Client: The target is a YtzH-like protein from Bacillaceae: MTLNAYNQLNLLSDLLSEQAEDCCGSISEYQQIKRLVQSLMVNKSVDDQYLMQVLPEIYNYGRQGEIAQNLEQHISTNQENINTWLQHIPTSYS

The starting antibody Fv, numbered sequentially along its heavy (HC) and light (LC) chains, is: VH: QVQLQESGPGLVKPSQTLSLTCSFSGFSLTTPQMGVGWIRQPSGKGLEWLAYILSDDSKYYNPSLKSRLTISKDTSKNQVSLKITSVTAADTAVYFCARMFSGIFDYWGQGTLVTVSS VL: DIQMTQSTSSLSASVGDRVTITCRASQRIDQDLAWYQQKPGKAVKLLIYYMVNLQSGVPSRFSGSGSGTDYTLTISSLQQEDFATYFCQQIVSTSLTFGQGTKLEIK

Backbone model:
């Protein structure tokens, strides 16, 4: 895993954590999630097998958040998924 | 294993309402972000998206056809239905239903031919 | 609406060939693209989603690439079972559109 991918995963973790704690999120936050995951998917820069396999799901979470009619429902429906994704984001660079 | 199957009338007269049902198995519309959509293909032509419905009952329609389309679901029966009002010969096509994840159709039915003819 | 154009309607190739099929969008769509395969009498099959991700069960000889408005599906070594019609699809908006299709035929 590159240092750039590690930094992108940390920013992704921060965004997902804030959304899991807050009700709503903004369009710009969902767009940022999309951009981070897009870079990770295209560059294939994630070492964790589970996280690599679910990157398309995280991308979809960002897409649906960008166009969701009910943002509280979008987050609450995805709460378990967000928590599982966060558990696989590395806490240290190696 | 994910499977979808379309059922419809085969033949419909002009000006009538076309009703289609998609019956599916191997998934349910209780899973977040999951949906079912309808796509049609006139003979020898390309694919045209019609509508999709999500597990949260959000509905999306092709803008050029929206006034004529109604999509609905029955979650307990694993069915999604599409109605197209005021049909003409231009509505003659093979109609597919497909499981949808964020606008991506990952599993399709075999399709059912609908002919609009007097 | 975003228009998807596959300018080549038919393409002939031989088993073992490297084949590229192109798709152009009327505006920038980045990763919001999928590719499908259709054979007569069979269900349509998803090949590639979000431009680069292979659907489960799709052979690794299929790959996707592109940027901006220009997108490519590549088959690195064509097999007998790959002769079919291929469609691109944009998923940027809630108004989904497909390319016209490219038929890949045996030469």
């Amino acid at each position: 895993m590159t240092l750039n991918a590690y930094n992108q995963l940390n920013l992704l973790s921060d965004l997902l954590s804030e959304q899991a704690e807050d009700c709503c999120g903004s369009i710009s936050e969902y767009q940022q999630i999309k951009r981070l995951v897009q870079s990770l998917m295209v560059n294939k820069s994630v070492d964790d097998q589970y996280l690599m396999q679910v990157l398309p799901e995280i991308y979809n979470y960002g897409r649906q958040g960008e166009i969701a009619q009910n943002l509280e429902q979008h987050i609450s429906t995805n709460q378990e998924n967000i928590n599982t994704w966060l558990q696989h984001i590395p806490t240290s660079y190696s | 294993q994910v499977q979808l199957q379309e059922s419809g009338p085969g033949l419909v007269k002009p000006s009538q309402t076309l009703s289609l049902t998609c019956s599916f198995s191997g998934f349910s519309l209780t899973t977040p972000q999951m949906g079912v959509g309808w796509i049609r293909q006139p003979s020898g032509k390309g694919l045209e998206w019609l509508a999709y419905i999500l597990s949260d009952d959000s509905k999306y329609y092709n803008p050029s056809l929206k006034s004529r389309l109604t999509i609905s679901k029955d979650t307990s029966k694993n069915q999604v239905s599409l109605k197209i009002t005021s049909v003409t010969a231009a509505d003659t096509a093979v109609y597919f239903c497909a499981r949808m994840f964020s606008g991506i159709f990952d599993y399709w039915g075999q399709g059912t031919l609908v002919t609009v003819s007097s | 609406d975003i228009q998807m154009t596959q300018s080549t309607s038919s393409l002939s190739a031989s088993v073992g060939d490297r084949v590229t099929i192109t798709c152009r969008a009327s505006q920038r769509i980045d990763q919001d693209l999928a590719w499908y395969q259709q054979k007569p009498g069979k269900a349509v099959k998803l090949l590639i989603y979000y431009m680069v991700n292979l659907q489960s069960g799709v052979p690794s000889r299929f790959s996707g690439s592109g940027s901006g408005t220009d997108y490519t599906l590549t088959i690195s070594s064509l097999q007998q079972e790959d002769f079919a019609t291929y469609f691109c699809q944009q998923i940027v908006s809630t108004s989904l559109t497909f390319g016209q299709g490219t038929k890949l035929e045996i030469k």

Consultant: Every structure and binding outcome here is a computed prediction, with no assay behind it.

Client: In CDR-L1, LC Asp30 grazes target Gln38, and LC Gln31 rests against target Gln38 and Tyr59. If I introduce LC Asp30Ser and Gln31Trp, does binding go down?

Consultant: Yes, predicted binding drops. No reliable pose emerges to explain why, and either mutation could be responsible.

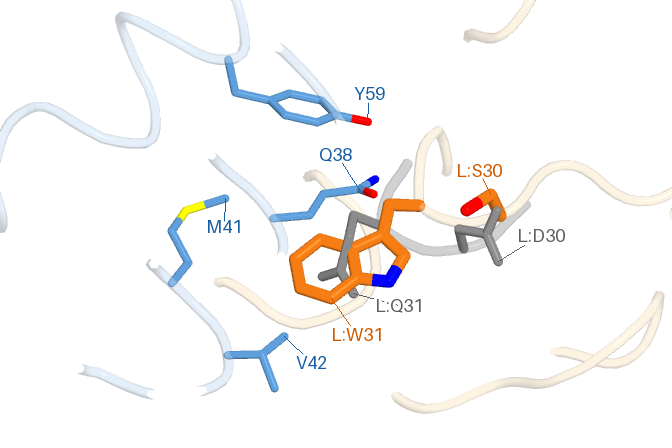
LC Asp30Ser and Gln31Trp, with old side chains gray, new ones orange, and target Gln38, Met41, Val42 and Tyr59 blue. Throughout, dashed lines are the polar contacts of just the one model drawn; the text goes by what most predictions agree on, which may be fewer bonds.

Client: Framework residue LC Tyr49 leans on target Pro56. Should LC Tyr49Phe be considered a gain-of-binding variant?

Consultant: No, the prediction is neutral. Phenylalanine keeps that contact, suggesting the hydroxyl is dispensable, although HC Ser102 loses its hydrogen bond to target Gln64.

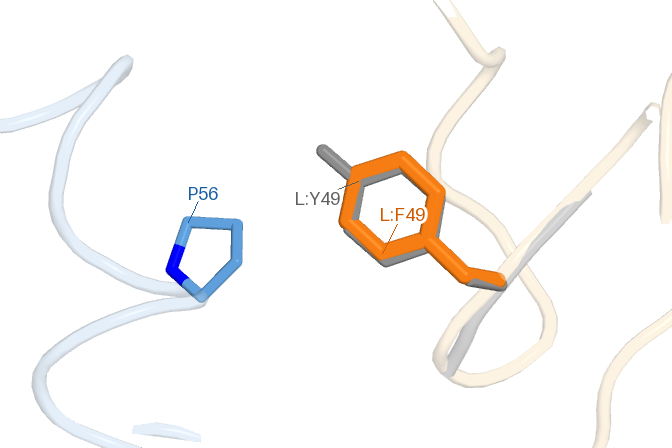
LC Tyr49Phe beside target Pro56.

Client: In CDR-H3, HC Ser102 hydrogen-bonds to target Asn60, Arg63 and Gln64. In CDR-L2, LC Tyr50 lies against target Pro56, Tyr59 and Arg63. Is HC Ser102Thr with LC Tyr50Phe tighter, looser or the same?

Consultant: About the same, as modelled. Threonine loses the side-chain hydrogen bonds but keeps a backbone bond to target Arg63. Phenylalanine retains the ring's contacts and adds target Asn60, so preserved packing may suffice.

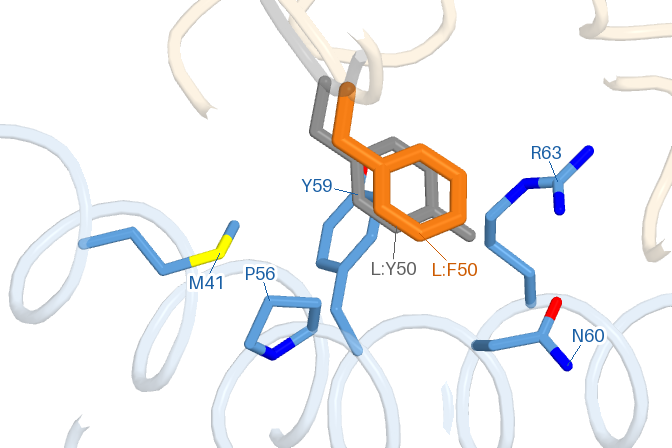
LC Tyr50Phe among target Pro56, Tyr59, Asn60 and Arg63.

Client: LC Asp32, in CDR-L1, forms salt bridges with target Lys34 and Arg63 and a hydrogen bond with target Tyr59. Is LC Asp32Ser expected to keep, gain or lose binding?

Consultant: Likely to lose a great deal. The pose is uncertain, but a short, neutral serine presumably cannot replace a carboxylate between positive charges.

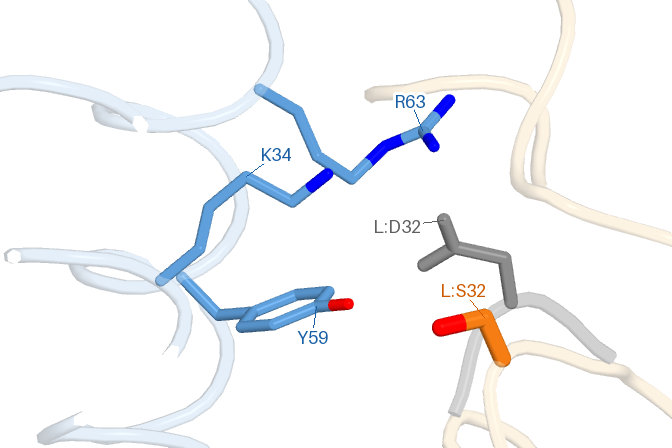
LC Asp32Ser laid onto the baseline pose, with target Lys34, Tyr59 and Arg63.

Client: I only have budget for improvements. Does LC Asp32Tyr, replacing the same salt-bridging aspartate, qualify?

Consultant: It doesn't; computed binding falls sharply, leaving no dependable pose. Tyrosine removes the charge and may also crowd the site.

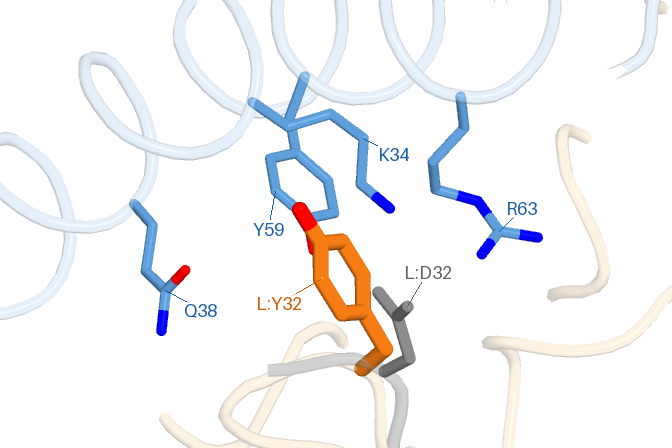
LC Asp32Tyr laid onto the baseline pose, with target Lys34, Gln38, Tyr59 and Arg63.

Client: And if I introduce LC Asp32Asn there, does binding go down?

Consultant: Yes, steeply in the prediction, again without a trustworthy pose. Asparagine nearly matches aspartate's shape, so lost charge is the likeliest explanation for all three replacements.

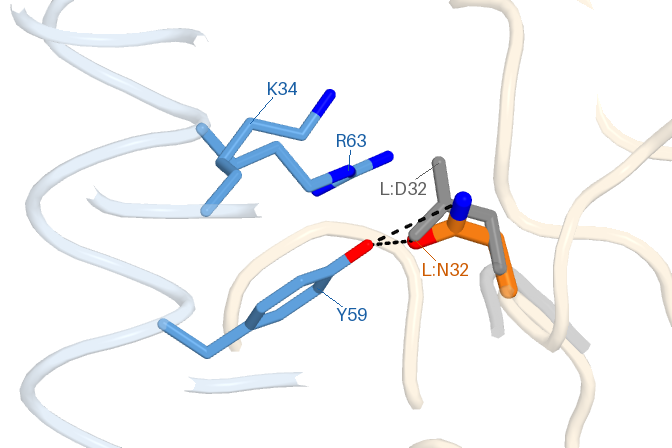
LC Asp32Asn near target Lys34, Tyr59 and Arg63.

Client: HC Phe101 in CDR-H3 touches target Asn60. LC Ile91 in CDR-L3 meets target Arg63 through packing and a backbone hydrogen bond. Is HC Phe101Leu with LC Ile91Thr a gain-of-binding variant?

Consultant: No, it is predicted to lose binding. Smaller side chains may pack less well, but the pose is unresolved and their effects cannot be separated.

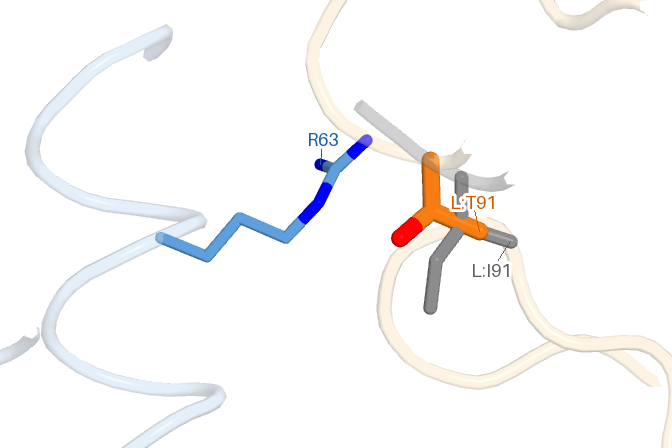
LC Ile91Thr beside target Arg63.

Client: HC Tyr60 in CDR-H2 brushes target Ile67 and Gln69, while LC Tyr50 covers target Pro56, Tyr59 and Arg63. Your verdict on HC Tyr60Phe with LC Tyr50Glu?

Consultant: Much looser, as computed, with no convincing pose. I suspect the exchange of a packed ring for a charge, though the HC mutation may contribute.

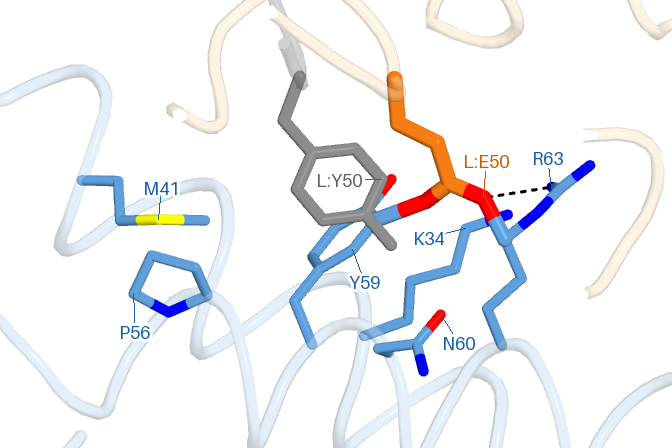
LC Tyr50Glu among target Pro56, Tyr59, Asn60 and Arg63.

Client: Back to LC Gln31, against target Gln38 and Tyr59. Would LC Gln31Ile keep, gain or lose binding?

Consultant: Likely to gain substantially, and it becomes the baseline. Isoleucine meets the same residues, and its nonpolar branch probably suits this helical patch near target Met41 and Val42. LC Met51 now touches target Val42, and LC Tyr50 hydrogen-bonds to target Arg63. Some polar contacts disappear, including LC Asp32's salt bridge to target Lys34.

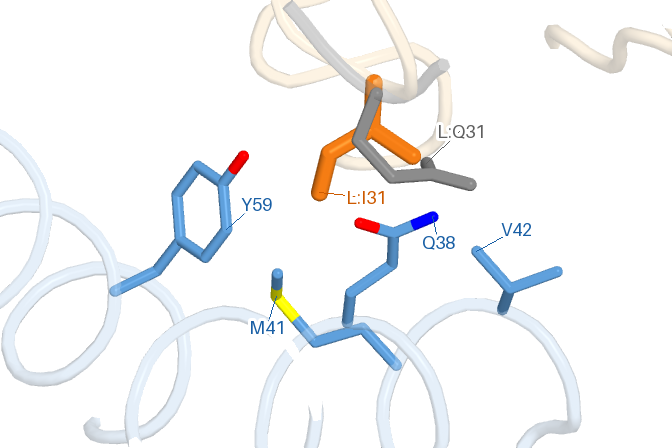
LC Gln31Ile with target Gln38, Met41, Val42 and Tyr59.

Client: LC Asp30 still skims target Gln38, and LC Tyr50 supplements its packing with hydrogen bonds to target Asn60 and Arg63. Does LC Asp30Ala with Tyr50Ser merit my budget?

Consultant: It doesn't; predicted binding falls far below the baseline. Alanine still skims target Gln38, but serine makes no lasting contact. The pose shifts, and LC Asp32 loses its salt bridge to target Arg63. The missing ring is the likelier cause, though it isn't isolated.

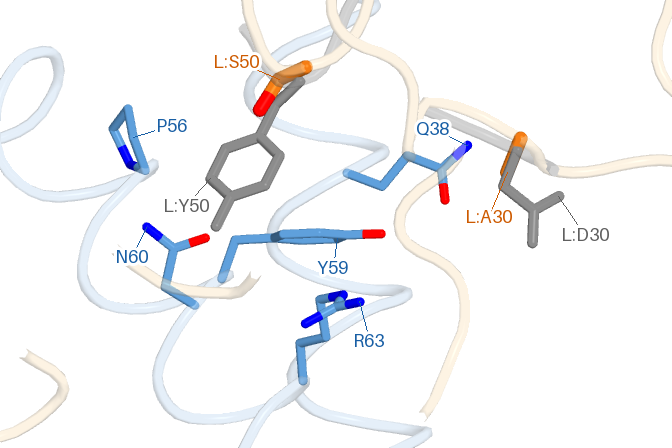
LC Asp30Ala and Tyr50Ser with target Gln38, Pro56, Tyr59 and Arg63.

Client: LC Ile31 sits against target Gln38 and Tyr59. If I introduce LC Ile31Thr, does binding go down?

Consultant: Yes, modelled binding drops. Threonine hydrogen-bonds to both residues, yet those bonds apparently cannot repay the lost nonpolar surface.

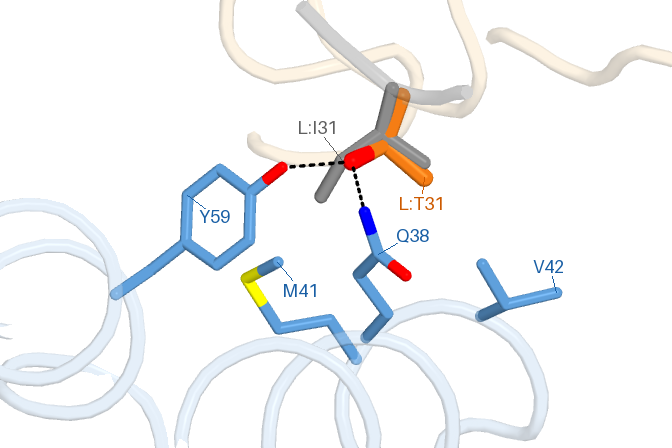
LC Ile31Thr with target Gln38, Met41, Val42 and Tyr59.

Client: HC Gln33 in CDR-H1 rests on target Gln64. Is HC Gln33Ser a gain when paired with LC Ile31His, at the patch we just discussed?

Consultant: No, a large loss is predicted. Serine scarcely reaches target Gln64, and histidine keeps target Gln38 but loses Tyr59. LC Met51 also leaves target Val42. That fits a preference for isoleucine, although both mutations may matter.

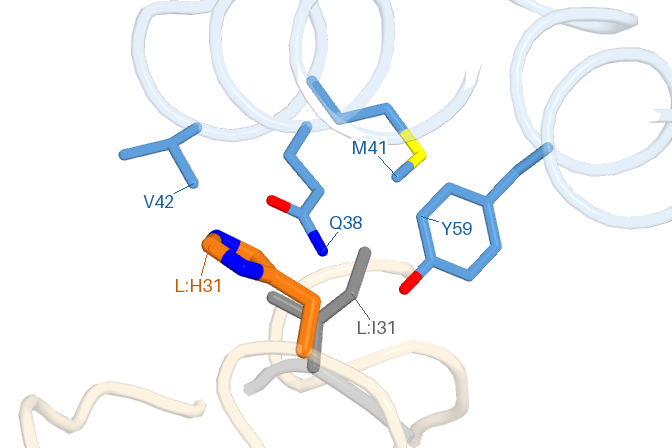
LC Ile31His with target Gln38, Met41, Val42 and Tyr59.

Client: HC Phe101 contacts target Asn60. Is HC Phe101Tyr tighter, looser or the same?

Consultant: Tighter by prediction, so it joins LC Ile31 in the baseline. Tyrosine packs against target Glu57 and hydrogen-bonds to it, plausibly through the added hydroxyl. The pose shifts too: HC Gln33 gains hydrogen bonds to target Asn60 and the Glu57 backbone, while HC Ser102 loses bonds to target Asn60 and Arg63.

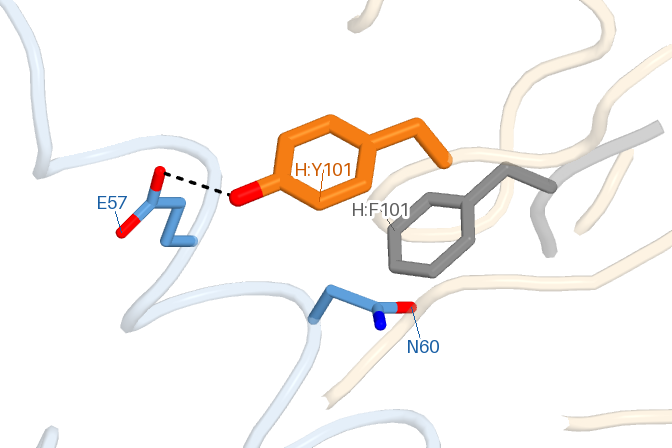
HC Phe101Tyr beside target Glu57 and Asn60.

Client: HC Ser102 now just rests on target Asn60, and LC Val92 in CDR-L3 has no persistent contact. What do you expect from HC Ser102Pro with LC Val92His?

Consultant: Likely to gain binding, and both enter the baseline. Proline fits against target Pro56, Glu57 and Asn60, while histidine only grazes target Lys34. LC Tyr50 and LC Ile91 regain contacts with target Arg63. Proline may add packing and stiffen the loop, but neither mutation can take sole credit.

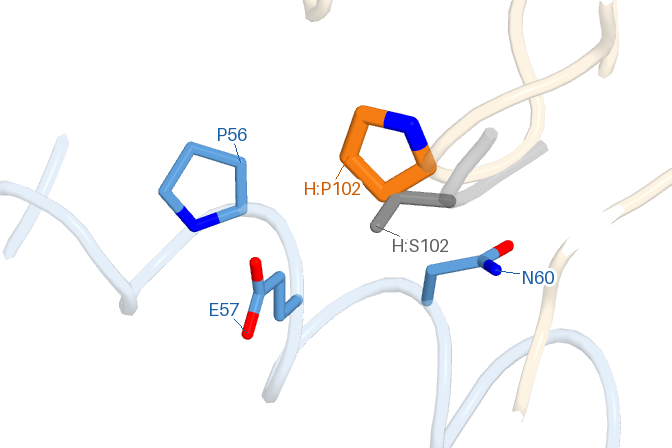
HC Ser102Pro with target Pro56, Glu57 and Asn60.

Client: HC Gln33 packs against and hydrogen-bonds to target Glu57 and Asn60. Does HC Gln33Leu qualify for my budget?

Consultant: It doesn't; computed binding is flat, so glutamine stays. Leucine instead meets target Tyr61, Gln64, His74 and Asn78, and that packing may offset the lost hydrogen bonds.

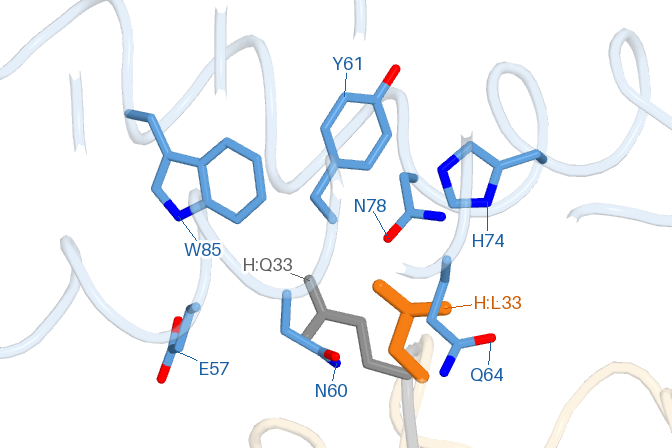
HC Gln33Leu with target Glu57, Asn60, Tyr61, Gln64, His74 and Asn78.

Client: HC Pro102 touches target Pro56, Glu57 and Asn60, and LC Tyr50 holds target Pro56, Tyr59 and Arg63. If I introduce HC Pro102Tyr and LC Tyr50Trp, does binding go down?

Consultant: Yes, the predicted drop is large. The new tyrosine misses target Pro56, and tryptophan keeps the packing but loses the hydrogen bond to target Arg63. HC Gln33 also lets go of target Glu57. Either larger ring might disturb the fit.

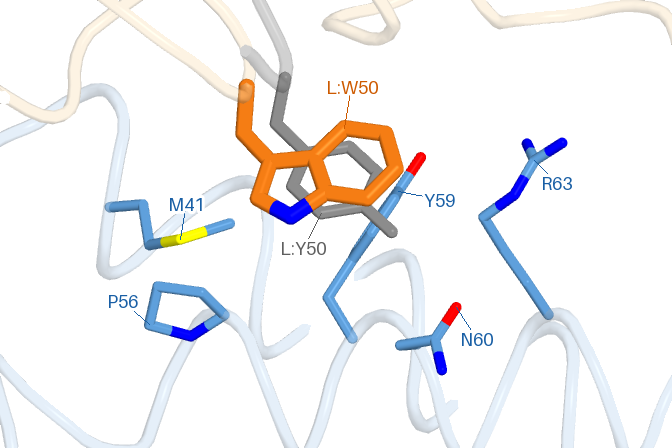
LC Tyr50Trp among target Pro56, Tyr59, Asn60 and Arg63.

Client: Which design comes out best overall?

Consultant: The one carrying LC Gln31Ile, LC Val92His, HC Phe101Tyr and HC Ser102Pro. Its interface is confidently modelled, and its predicted binding is far better than the start's.

Its sequence is: VH: QVQLQESGPGLVKPSQTLSLTCSFSGFSLTTPQMGVGWIRQPSGKGLEWLAYILSDDSKYYNPSLKSRLTISKDTSKNQVSLKITSVTAADTAVYFCARMYPGIFDYWGQGTLVTVSS VL: DIQMTQSTSSLSASVGDRVTITCRASQRIDIDLAWYQQKPGKAVKLLIYYMVNLQSGVPSRFSGSGSGTDYTLTISSLQQEDFATYFCQQIHSTSLTFGQGTKLEIK

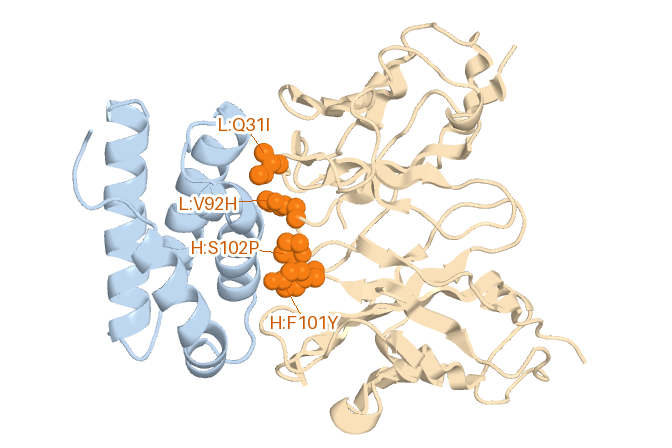
The final complex, with the target pale blue, the binder pale orange and side chains that differ from the start as orange spheres.

Client: So what does this target want from a binder?

Consultant: The predictions favor close packing on its helices: nonpolar isoleucine at LC 31 against target Gln38 and Tyr59, and a tyrosine-sized ring at LC 50 across target Pro56, Tyr59 and Arg63. They also favor tyrosine at HC 101, bonding to target Glu57, and compact proline at HC 102, though only assessed alongside LC His92. Aspartate is preferred at LC 32, with the caveat that its replacements are judged in the starting design; in the final pose it holds target Tyr59 without the salt bridges.

LC 49 tolerates phenylalanine and HC 33 tolerates leucine. The predictions argue against neutralizing LC Asp32 or putting polar residues at LC 31. Less firmly, since the evidence comes from paired mutations, they discourage removing the LC 50 ring, shrinking HC 101 and LC 91, or adding larger rings at LC 31, LC 50 and HC 102.